# Mutations in a minibinder against a Devosia VOC domain-containing protein

The target was a VOC domain-containing protein from Devosia.

Target sequence: MPVIERVLYNILSSDIGKSASFYRHLGNFDKIYTSDWYIVLAVPEHVGFQLGIIAANSEYTPKEVRGTPAGGYLTLVVDDVHAAVERARAMDAAVIQEPVALGYGQTQALIRDPDGNVVDVSTPTEKLARQT

Starting minibinder: SKINGNEIELPIKVTRVDPGDPTRFRVELEIRVTKPSGKIIIMEFLLYARKDANGKVSFPRGYLLLIEEQLVLQNTGIKVEDLKAILAAEVAKQ

Co-folded model of the target and the binder:
């Protein structure tokens, strides 16, 4: 059986510096790799899951992933969804859904990144209740 | 140094993840490559390192990604093993 050694999810970006700044302002991402066509983010010391930010026109970007994405979205589980939304507003990001407690136990907000990708930012509802 | 006609600079900065913890480190690495043509390629990395009670250094997470390893070798001629040894020596000094 093949072994999965890490998970890396790539988003296409028209301006990788702007995209990286957006995600790093939302939460505690480190830039673990930086070049002129590709930036990789990871949570400090937890580099087994990586967010890749790849220039949409890079020679390394598969042409099969170009165009409108379908059937997937990124979720960032954070300690305080309200604080993350405030940071998103400070960056003039579109907040398409305010934080709302959902039936499966997450308080979820939906925002758009600089390229229009929908990003789910969530905090476990029980965790938020303890913080107040 | 010079490898395969390229001029290579490897500025390395090692800091503790927590100031009071002598066992966990952030390793910031920049690889600056000057090609014989004069073209400059810059790649920046952040790795995490650990130092055990015997002073042995390891990179349990935050090691170079597979694609970055190939880009390093292609642009510099530096093998991952040699780069790992350089970084481990820098962490050991801490």
């Amino acid at each position: 059986m093949p072994v999965i050694e890490r998970v890396l999810y790539n988003i296409l970006s028209s301006d990788i510096g702007k995209s990286a700044s957006f995600y790093r302002h939302l939460g505690n991402f480190d830039k673990i790799y930086t070049s002129d066509w590709y930036i990789v983010l990871a949570v400090p010391e937890h580099v087994g899951f990586q967010l890749g930010i790849i220039a949409a026109n890079s020679e390394y970007t598969p042409k099969e992933v170009r165009g409108t994405p379908a059937g997937g979205y990124l979720t960032l589980v954070v300690d305080d969804v309200h604080a993350a939304v405030e940071r998103a507003r400070a960056m003039d990001a579109a907040v398409i859904q305010e934080p709302v407690a959902l039936g499966y136990g997450q308080t979820q907000a939906l925002i758009r990144d600089p390229d229009g990708n929908v990003v789910d930012v969530s905090t476990p509802t029980e965790k938020l209740a303890r913080q107040t | 140094s010079k490898i395969n006609g390229n001029e290579i600079e490897l500025p390395i900065k090692v800091t503790r993840v927590d100031p009071g913890d002598p066992t966990r480190f952030r390793v910031e690495l920049e690889i600056r490559v000057t090609k014989p043509s004069g073209k400059i390629i810059i790649m920046e990395f952040l790795l995490y390192a650990r130092k055990d009670a015997n002073g042995k250094v390891s990179f349990p997470r935050g090691y170079l990604l597979l694609i970055e390893e190939q880009l390093v070798l292609q642009n510099t001629g530096i093998k991952v093993e040699d780069l790992k040894a350089i970084l481990a020596a820098e962490v050991a000094k801490q």

All structures and outcomes were computational predictions, and none came from a laboratory measurement.

## Tyr48 to Arg, Arg61 to Lys and Leu65 to Phe

With binder Tyr48 changed to Arg, Arg61 to Lys and Leu65 to Phe, predicted binding went down. On the binder's fifth strand, Tyr48 had hydrogen-bonded to target Asp30 and rested against Pro44 and Glu45; Arg formed salt bridges with both acids. In the binder's helix, position 61 still only grazed target Val47, while Phe65 gave up leucine's packing against target Arg6, Val40 and Gln50. Lost packing may have outweighed the new charge pairs. The starting design was retained.

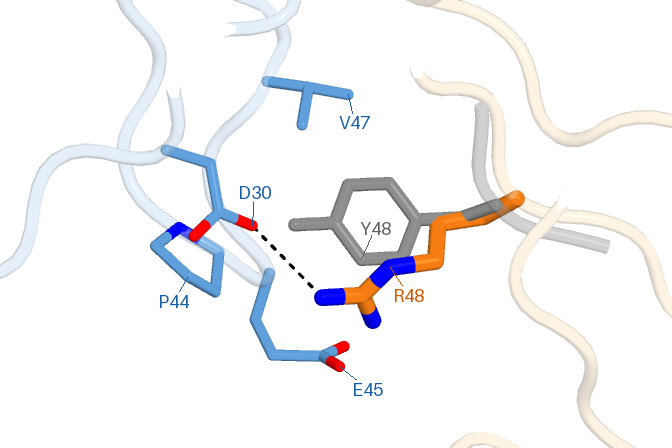
Binder Tyr48 to Arg near target Asp30, Pro44 and Glu45, with the old side chain gray, the new one orange and target residues blue. Dashes in these pictures mark polar contacts in a single prediction; some don't hold up in repeat predictions, and the text doesn't count them.

## Lys2 to Ser, Gly62 to Gln and Leu66 to Ile

In the presence of Lys2 to Ser, Gly62 to Gln and Leu66 to Ile, predicted binding appeared enhanced. In the helix, Gln62 settled against target Val47, which glycine, lacking a side chain, had scarcely reached. Position 66 still only brushed target Arg6, and position 2 had no stable contact. The added packing was a plausible cause, though it was not tested alone. This candidate became the best design so far.

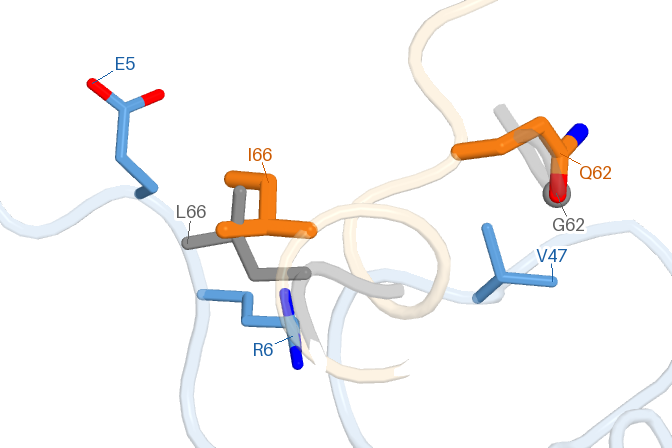
Binder Gly62 to Gln and Leu66 to Ile near target Glu5, Arg6 and Val47.

## Leu46 to Phe and Tyr48 to His

The sequence containing Leu46 to Phe and Tyr48 to His was predicted to bind far more loosely. On the fifth strand, Phe46 kept the backbone hydrogen bond to target Ile32 but moved its packing from Asp30 to Lys31 and Ile32. The shorter His48 lost tyrosine's hydrogen bond to target Asp30 and its contacts with Pro44, Glu45 and Val47. Disengagement from Asp30 and the nearby loop probably contributed, and both mutations were dropped.

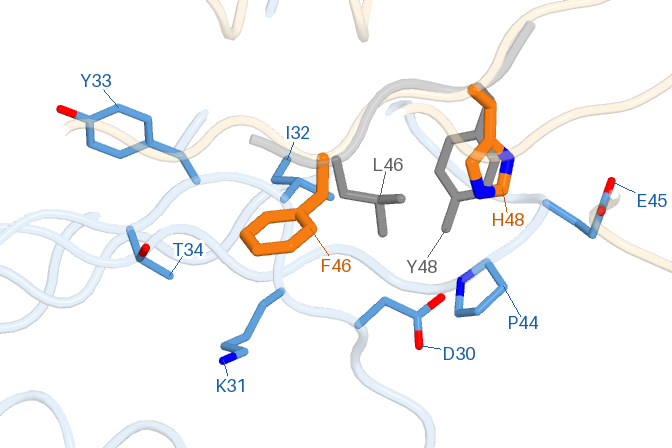
Binder Leu46 to Phe and Tyr48 to His near target Asp30, Lys31, Ile32, Pro44 and Glu45.

## Lys56 to Asn and Leu73 to Lys

The predicted binding call for Lys56 to Asn with Leu73 to Lys was a gain. Position 56 stayed off the interface. In the helix, Leu73 had made no lasting contact, whereas Lys lay against target Trp37 and Tyr60, whose aromatic rings suit a long, positively charged side chain.

The pose also shifted, bringing binder Tyr63, Leu65 and Ile66 against target Ile32, Glu5 and Tyr33, respectively, while salt bridges from binder Arg24 and Arg26 lapsed. The gain may therefore have reflected a better seated helix. Both mutations were carried forward.

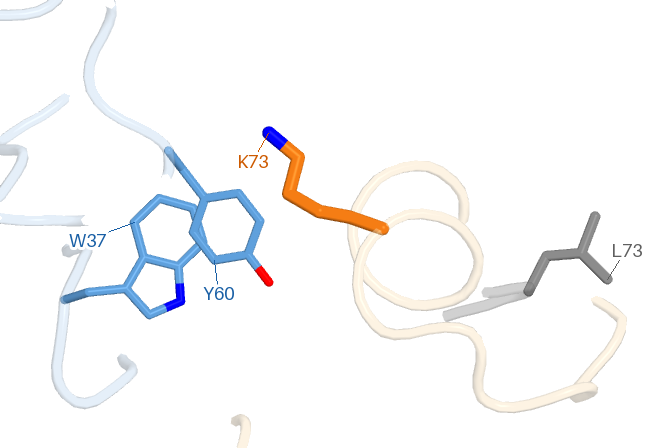
Binder Leu73 to Lys near target Trp37 and Tyr60, with the old binder laid onto the new pose.

## Tyr63 to Phe

When Tyr63 was changed to Phe, predicted binding went down. Either ring at this helix position sat against target Ile32 and Val47, so the contacts did not explain the loss. The hydroxyl, the only chemical difference, evidently mattered to the prediction, and Tyr63 was kept.

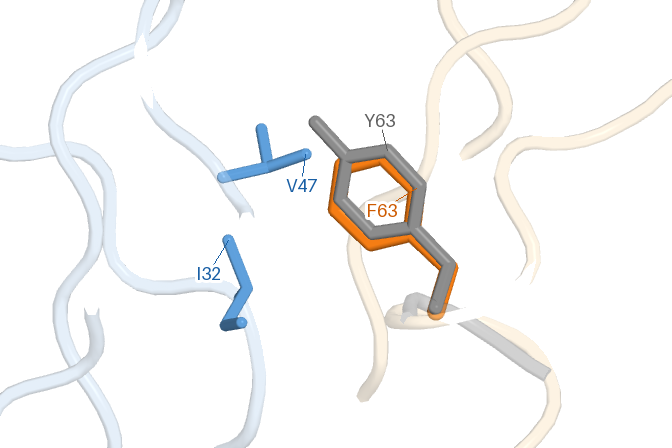
Binder Tyr63 to Phe near target Ile32 and Val47.

## Arg61 to Phe, Gln62 to His and Tyr63 to Ala

With Arg61 to Phe, Gln62 to His and Tyr63 to Ala in the helix, predicted binding appeared greatly diminished. Phe61 still touched target Glu5 but could not replace arginine's salt bridge, and Ala63 no longer reached target Ile32 or Val47. His62 traded target Val47 for Arg6, Gly48 and a hydrogen bond to the Glu5 backbone. These additions apparently could not offset losing a charge pair and an aromatic contact. The candidate was discarded.

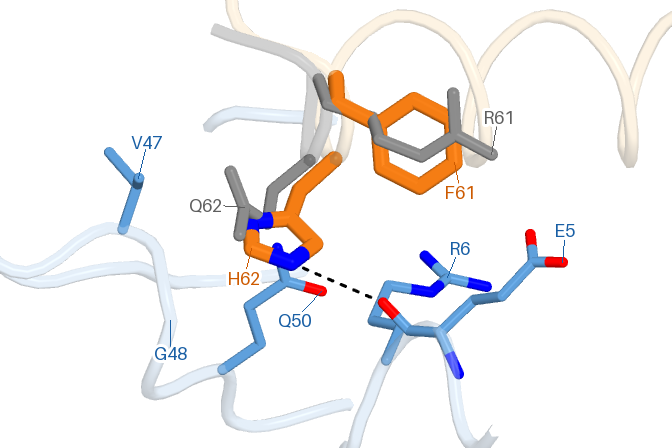
Binder Gln62 to His and Arg61 to Phe near target Glu5, Arg6, Val47 and Gly48.

## Met43 to Leu and Glu69 to Arg

The sequence carrying Met43 to Leu and Glu69 to Arg was expected to bind much more loosely. On the strand, Leu43 preserved methionine's contact with target Tyr33. In the helix, Glu69 had formed a salt bridge with target Arg6, and Arg placed a like charge there instead. Binder Gln74 also lost its hydrogen bond to target Tyr60. Repulsion was the likeliest explanation, although the mutations were not separated. Neither was kept.

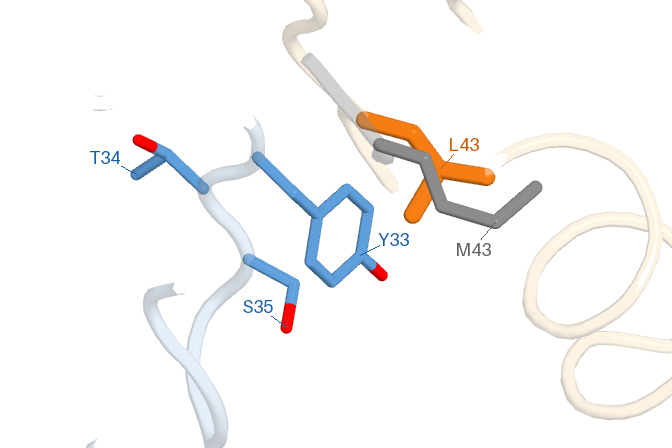
Binder Met43 to Leu near target Tyr33, Thr34 and Ser35.

## Leu65 to Phe

The computed binding call for Leu65 to Phe alone was essentially no change. Like leucine, Phe rested against target Glu5 and Arg6, and binder Gln62 gained a backbone hydrogen bond to target Gln50. This helix position thus seemed to tolerate a ring, although the earlier candidate with Phe65 had preceded the pose shift and was not directly comparable. Leu65 remained.

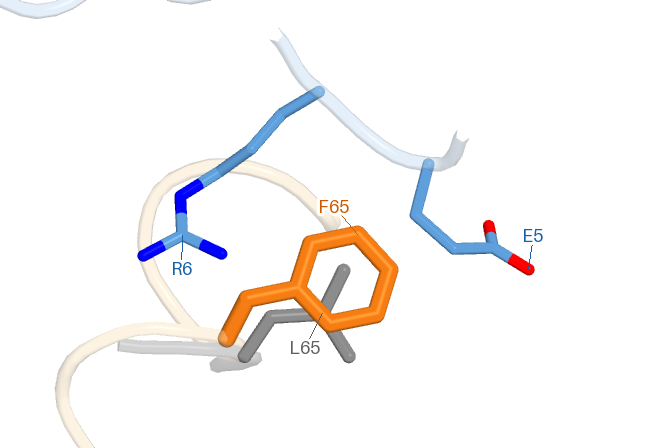
Binder Leu65 to Phe near target Glu5 and Arg6.

## Glu44 to His and Leu46 to Val

With Glu44 changed to His and Leu46 to Val, predicted binding fell. Both strand positions kept their backbone hydrogen bonds, to target Thr34 and Ile32 respectively, as might be expected of bonds that do not use the side chain. The shorter valine lost leucine's contact with target Asp30, a possible source of the decline. The pair was rejected.

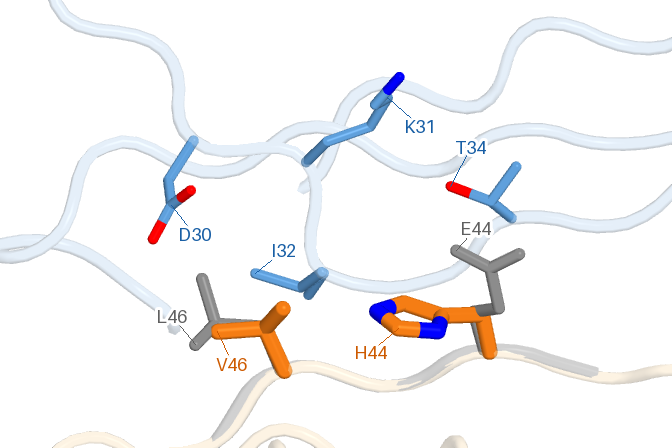
Binder Leu46 to Val and Glu44 to His near target Asp30, Ile32 and Thr34.

## Phe45 to Arg and Leu46 to Ala

In the presence of Phe45 to Arg and Leu46 to Ala, modelled binding appeared sharply diminished. No reliable placement of the binder emerged, so new contacts could not be assigned. Phe45 had lain against target Tyr33, and Leu46 against Asp30. Removing adjacent hydrophobic side chains may have undermined the strand's docking or the binder's fold. The best design so far was unchanged.

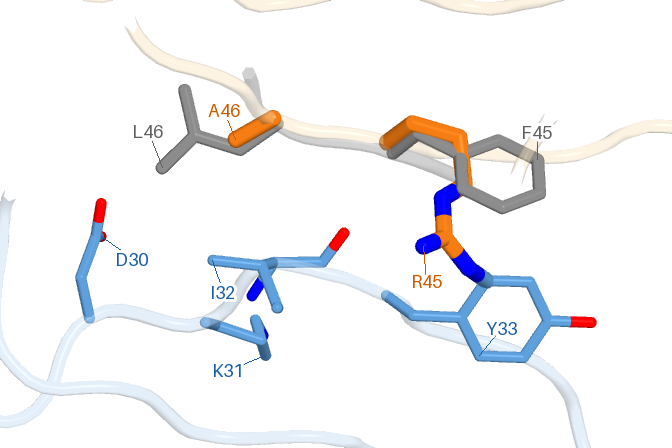
Binder Leu46 to Ala and Phe45 to Arg, shown with target Asp30, Ile32 and Tyr33.

## Ile42 to Gln and Lys73 to Glu

The sequence containing Ile42 to Gln and Lys73 to Glu was predicted to bind more loosely. Strand position 42 only skimmed target Thr34 and Ser35 in either form, but Glu73 lost lysine's contacts with target Trp37 and Tyr60. The pose shifted: binder Val17 and Arg24 regained target Glu45, while binder Tyr63 left target Ile32 and Ile66 left Tyr33 and Val40. This partial reversal of the earlier shift suggested that Lys73 helped seat the helix. Both mutations were dropped.

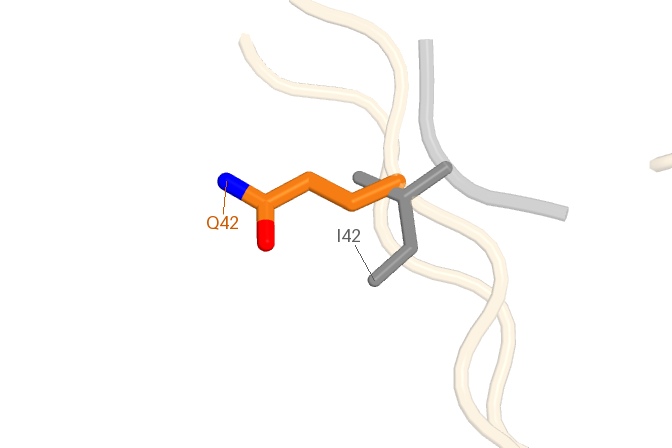
Binder Ile42 to Gln, with no target residue close enough to be drawn.

## Leu46 to Ala, Gln62 to Leu and Leu65 to Ala

The predicted binding call for Leu46 to Ala, Gln62 to Leu and Leu65 to Ala was a loss. Leu62 kept target Val47 and added Arg6, Gly48 and a backbone hydrogen bond to Gln50. However, Ala46 lost target Asp30, Ala65 lost target Glu5, and binder Arg61 no longer paired with Glu5. These losses may have outweighed the gains, and the candidate was set aside. Ala46 still allowed a defined pose here, hinting that Arg45 had contributed to the earlier lack of one.

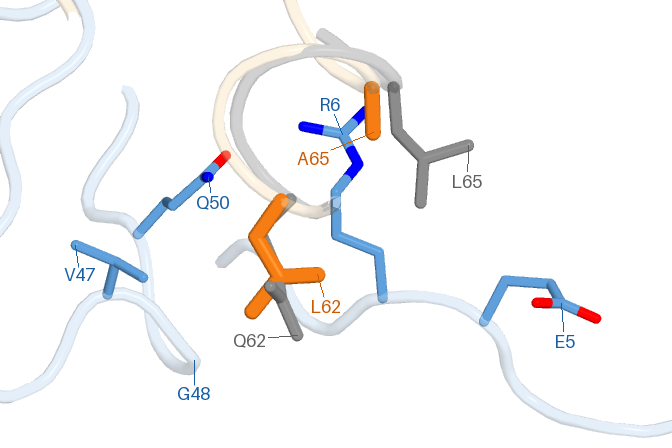
Binder Gln62 to Leu and Leu65 to Ala near target Glu5, Arg6, Val47 and Gln50.

## Leu46 to Met

When Leu46 alone was changed to Met, predicted binding stayed about the same. Methionine preserved the contact with target Asp30 and the backbone hydrogen bond to Ile32, and also leaned against Ile32. A flexible hydrophobic chain of similar size seemed an adequate substitute, but Leu46 was retained.

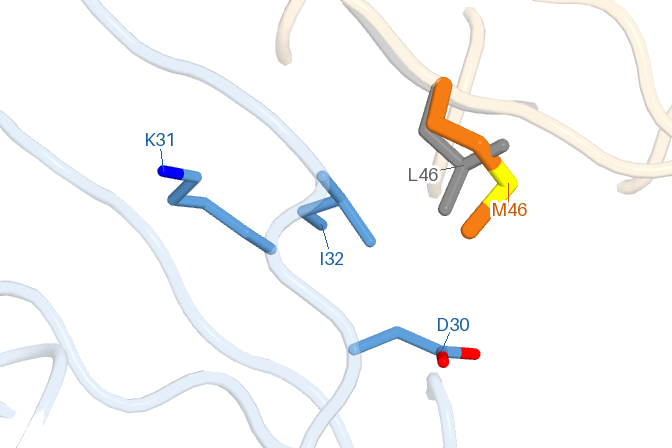
Binder Leu46 to Met near target Asp30, Lys31 and Ile32.

## Lys73 to Arg

In the presence of Lys73 to Arg, predicted binding appeared largely unaffected. Arginine lay against target Trp37 and Tyr60 as lysine had. Since neither Leu nor Glu had held these contacts, the rings seemed to favor a long cationic side chain, possibly through cation–π attraction. Lys73 stayed.

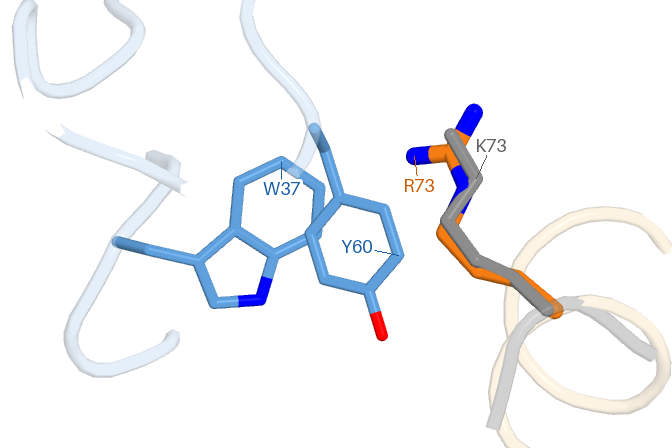
Binder Lys73 to Arg near target Trp37 and Tyr60.

## Glu44 to Arg and Leu46 to Trp

The sequence containing Glu44 to Arg and Leu46 to Trp was computed to bind more loosely. The strand's backbone hydrogen bonds persisted. Trp46 spread along target Lys31, Ile32, Tyr33 and Thr34 but left Asp30, as Phe46 had. The broader contact may have been a poorer fit, or the charge reversal at position 44 may have been costly. Neither mutation was adopted.

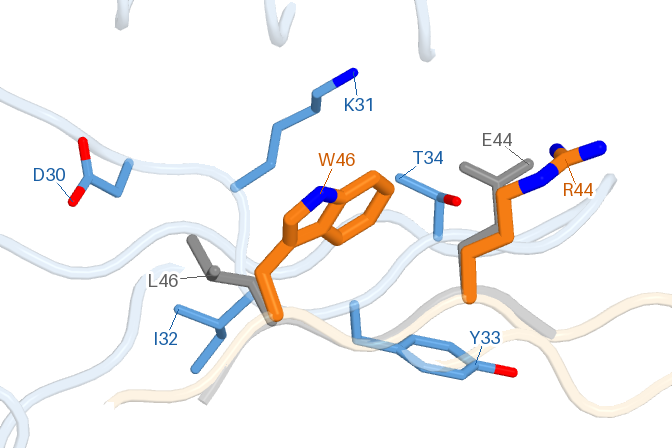
Binder Leu46 to Trp and Glu44 to Arg near target Asp30, Lys31, Ile32, Tyr33 and Thr34.

## Ile66 to Leu

The predicted binding call for Ile66 to Leu, which restored the starting residue, was a gain. Leucine kept isoleucine's contacts with target Arg6, Tyr33 and Val40 and also reached Ile32. It had scarcely engaged the target before the pose shift, but now its branch point, farther from the backbone, appeared to suit this largely hydrophobic patch. Leucine also generally favors helices. This candidate became the best design so far.

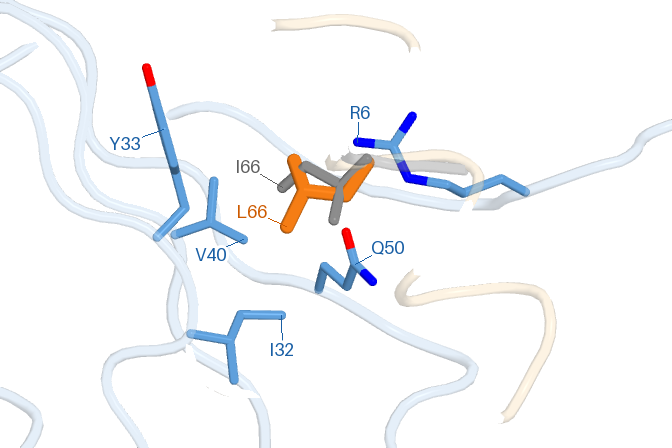
Binder Ile66 to Leu near target Arg6, Ile32, Tyr33 and Val40.

## Phe45 to Trp and Leu66 to Trp

With Phe45 and Leu66 both changed to Trp, predicted binding dropped steeply. Trp45 still met target Tyr33, but Trp66 kept only Tyr33 and Val40, losing Arg6 and Ile32. Binder Gln62 also came away from target Val47, and Leu65 from target Glu5 and Arg6. The added bulk may have lifted the helix, despite some contacts gained elsewhere. The candidate was discarded.

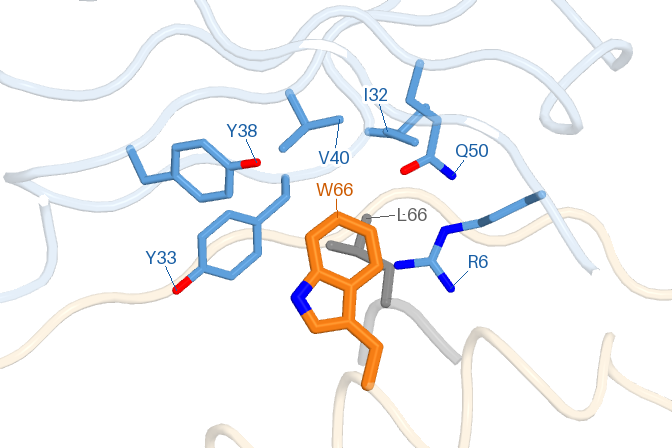
Binder Leu66 to Trp near target Arg6, Ile32, Tyr33 and Val40.

## The final design and the target's preferences

The best design overall carried Lys2 to Ser, Lys56 to Asn, Gly62 to Gln and Leu73 to Lys. It was predicted to bind far better than the starting design, with a confidently modelled interface.

Final sequence: SSINGNEIELPIKVTRVDPGDPTRFRVELEIRVTKPSGKIIIMEFLLYARKDANGNVSFPRQYLLLIEEQLVKQNTGIKVEDLKAILAAEVAKQ

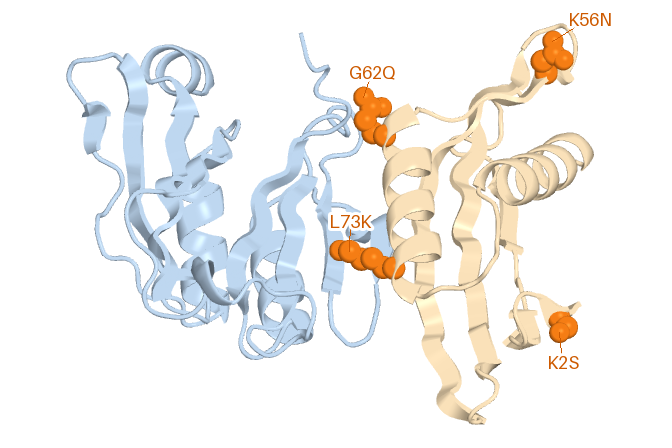
The final complex, with the target pale blue, the binder pale orange and side chains that differ from the start as orange spheres.

The predictions favored a binder strand paired with the target's through backbone hydrogen bonds, from binder positions 44 and 46 to target Thr34 and Ile32. Binder Met43 and Phe45 covered target Tyr33, while target Asp30 was best met by Leu or Met at position 46 and a hydrogen bond from Tyr48.

In the helix, they favored Leu over Ile at position 66, against target Ile32, Tyr33 and Val40, and Tyr over Phe at 63. Gln62 reached target Val47, position 65 accepted Leu or Phe, and position 73 suited Lys or Arg beside target Trp37 and Tyr60. Charges were complementary, with binder Arg61, Glu69 and Arg24 facing target Glu5, Arg6 and Glu45, respectively.

Features to avoid, all inferred from combined mutations, were a positive charge at binder position 69, an acid at 73, small or aromatic residues at 46, Arg at 45, Trp at 45 and 66, and replacement of Tyr48 or Arg61. Overall, the predictions favored matched shape and charge over added bulk.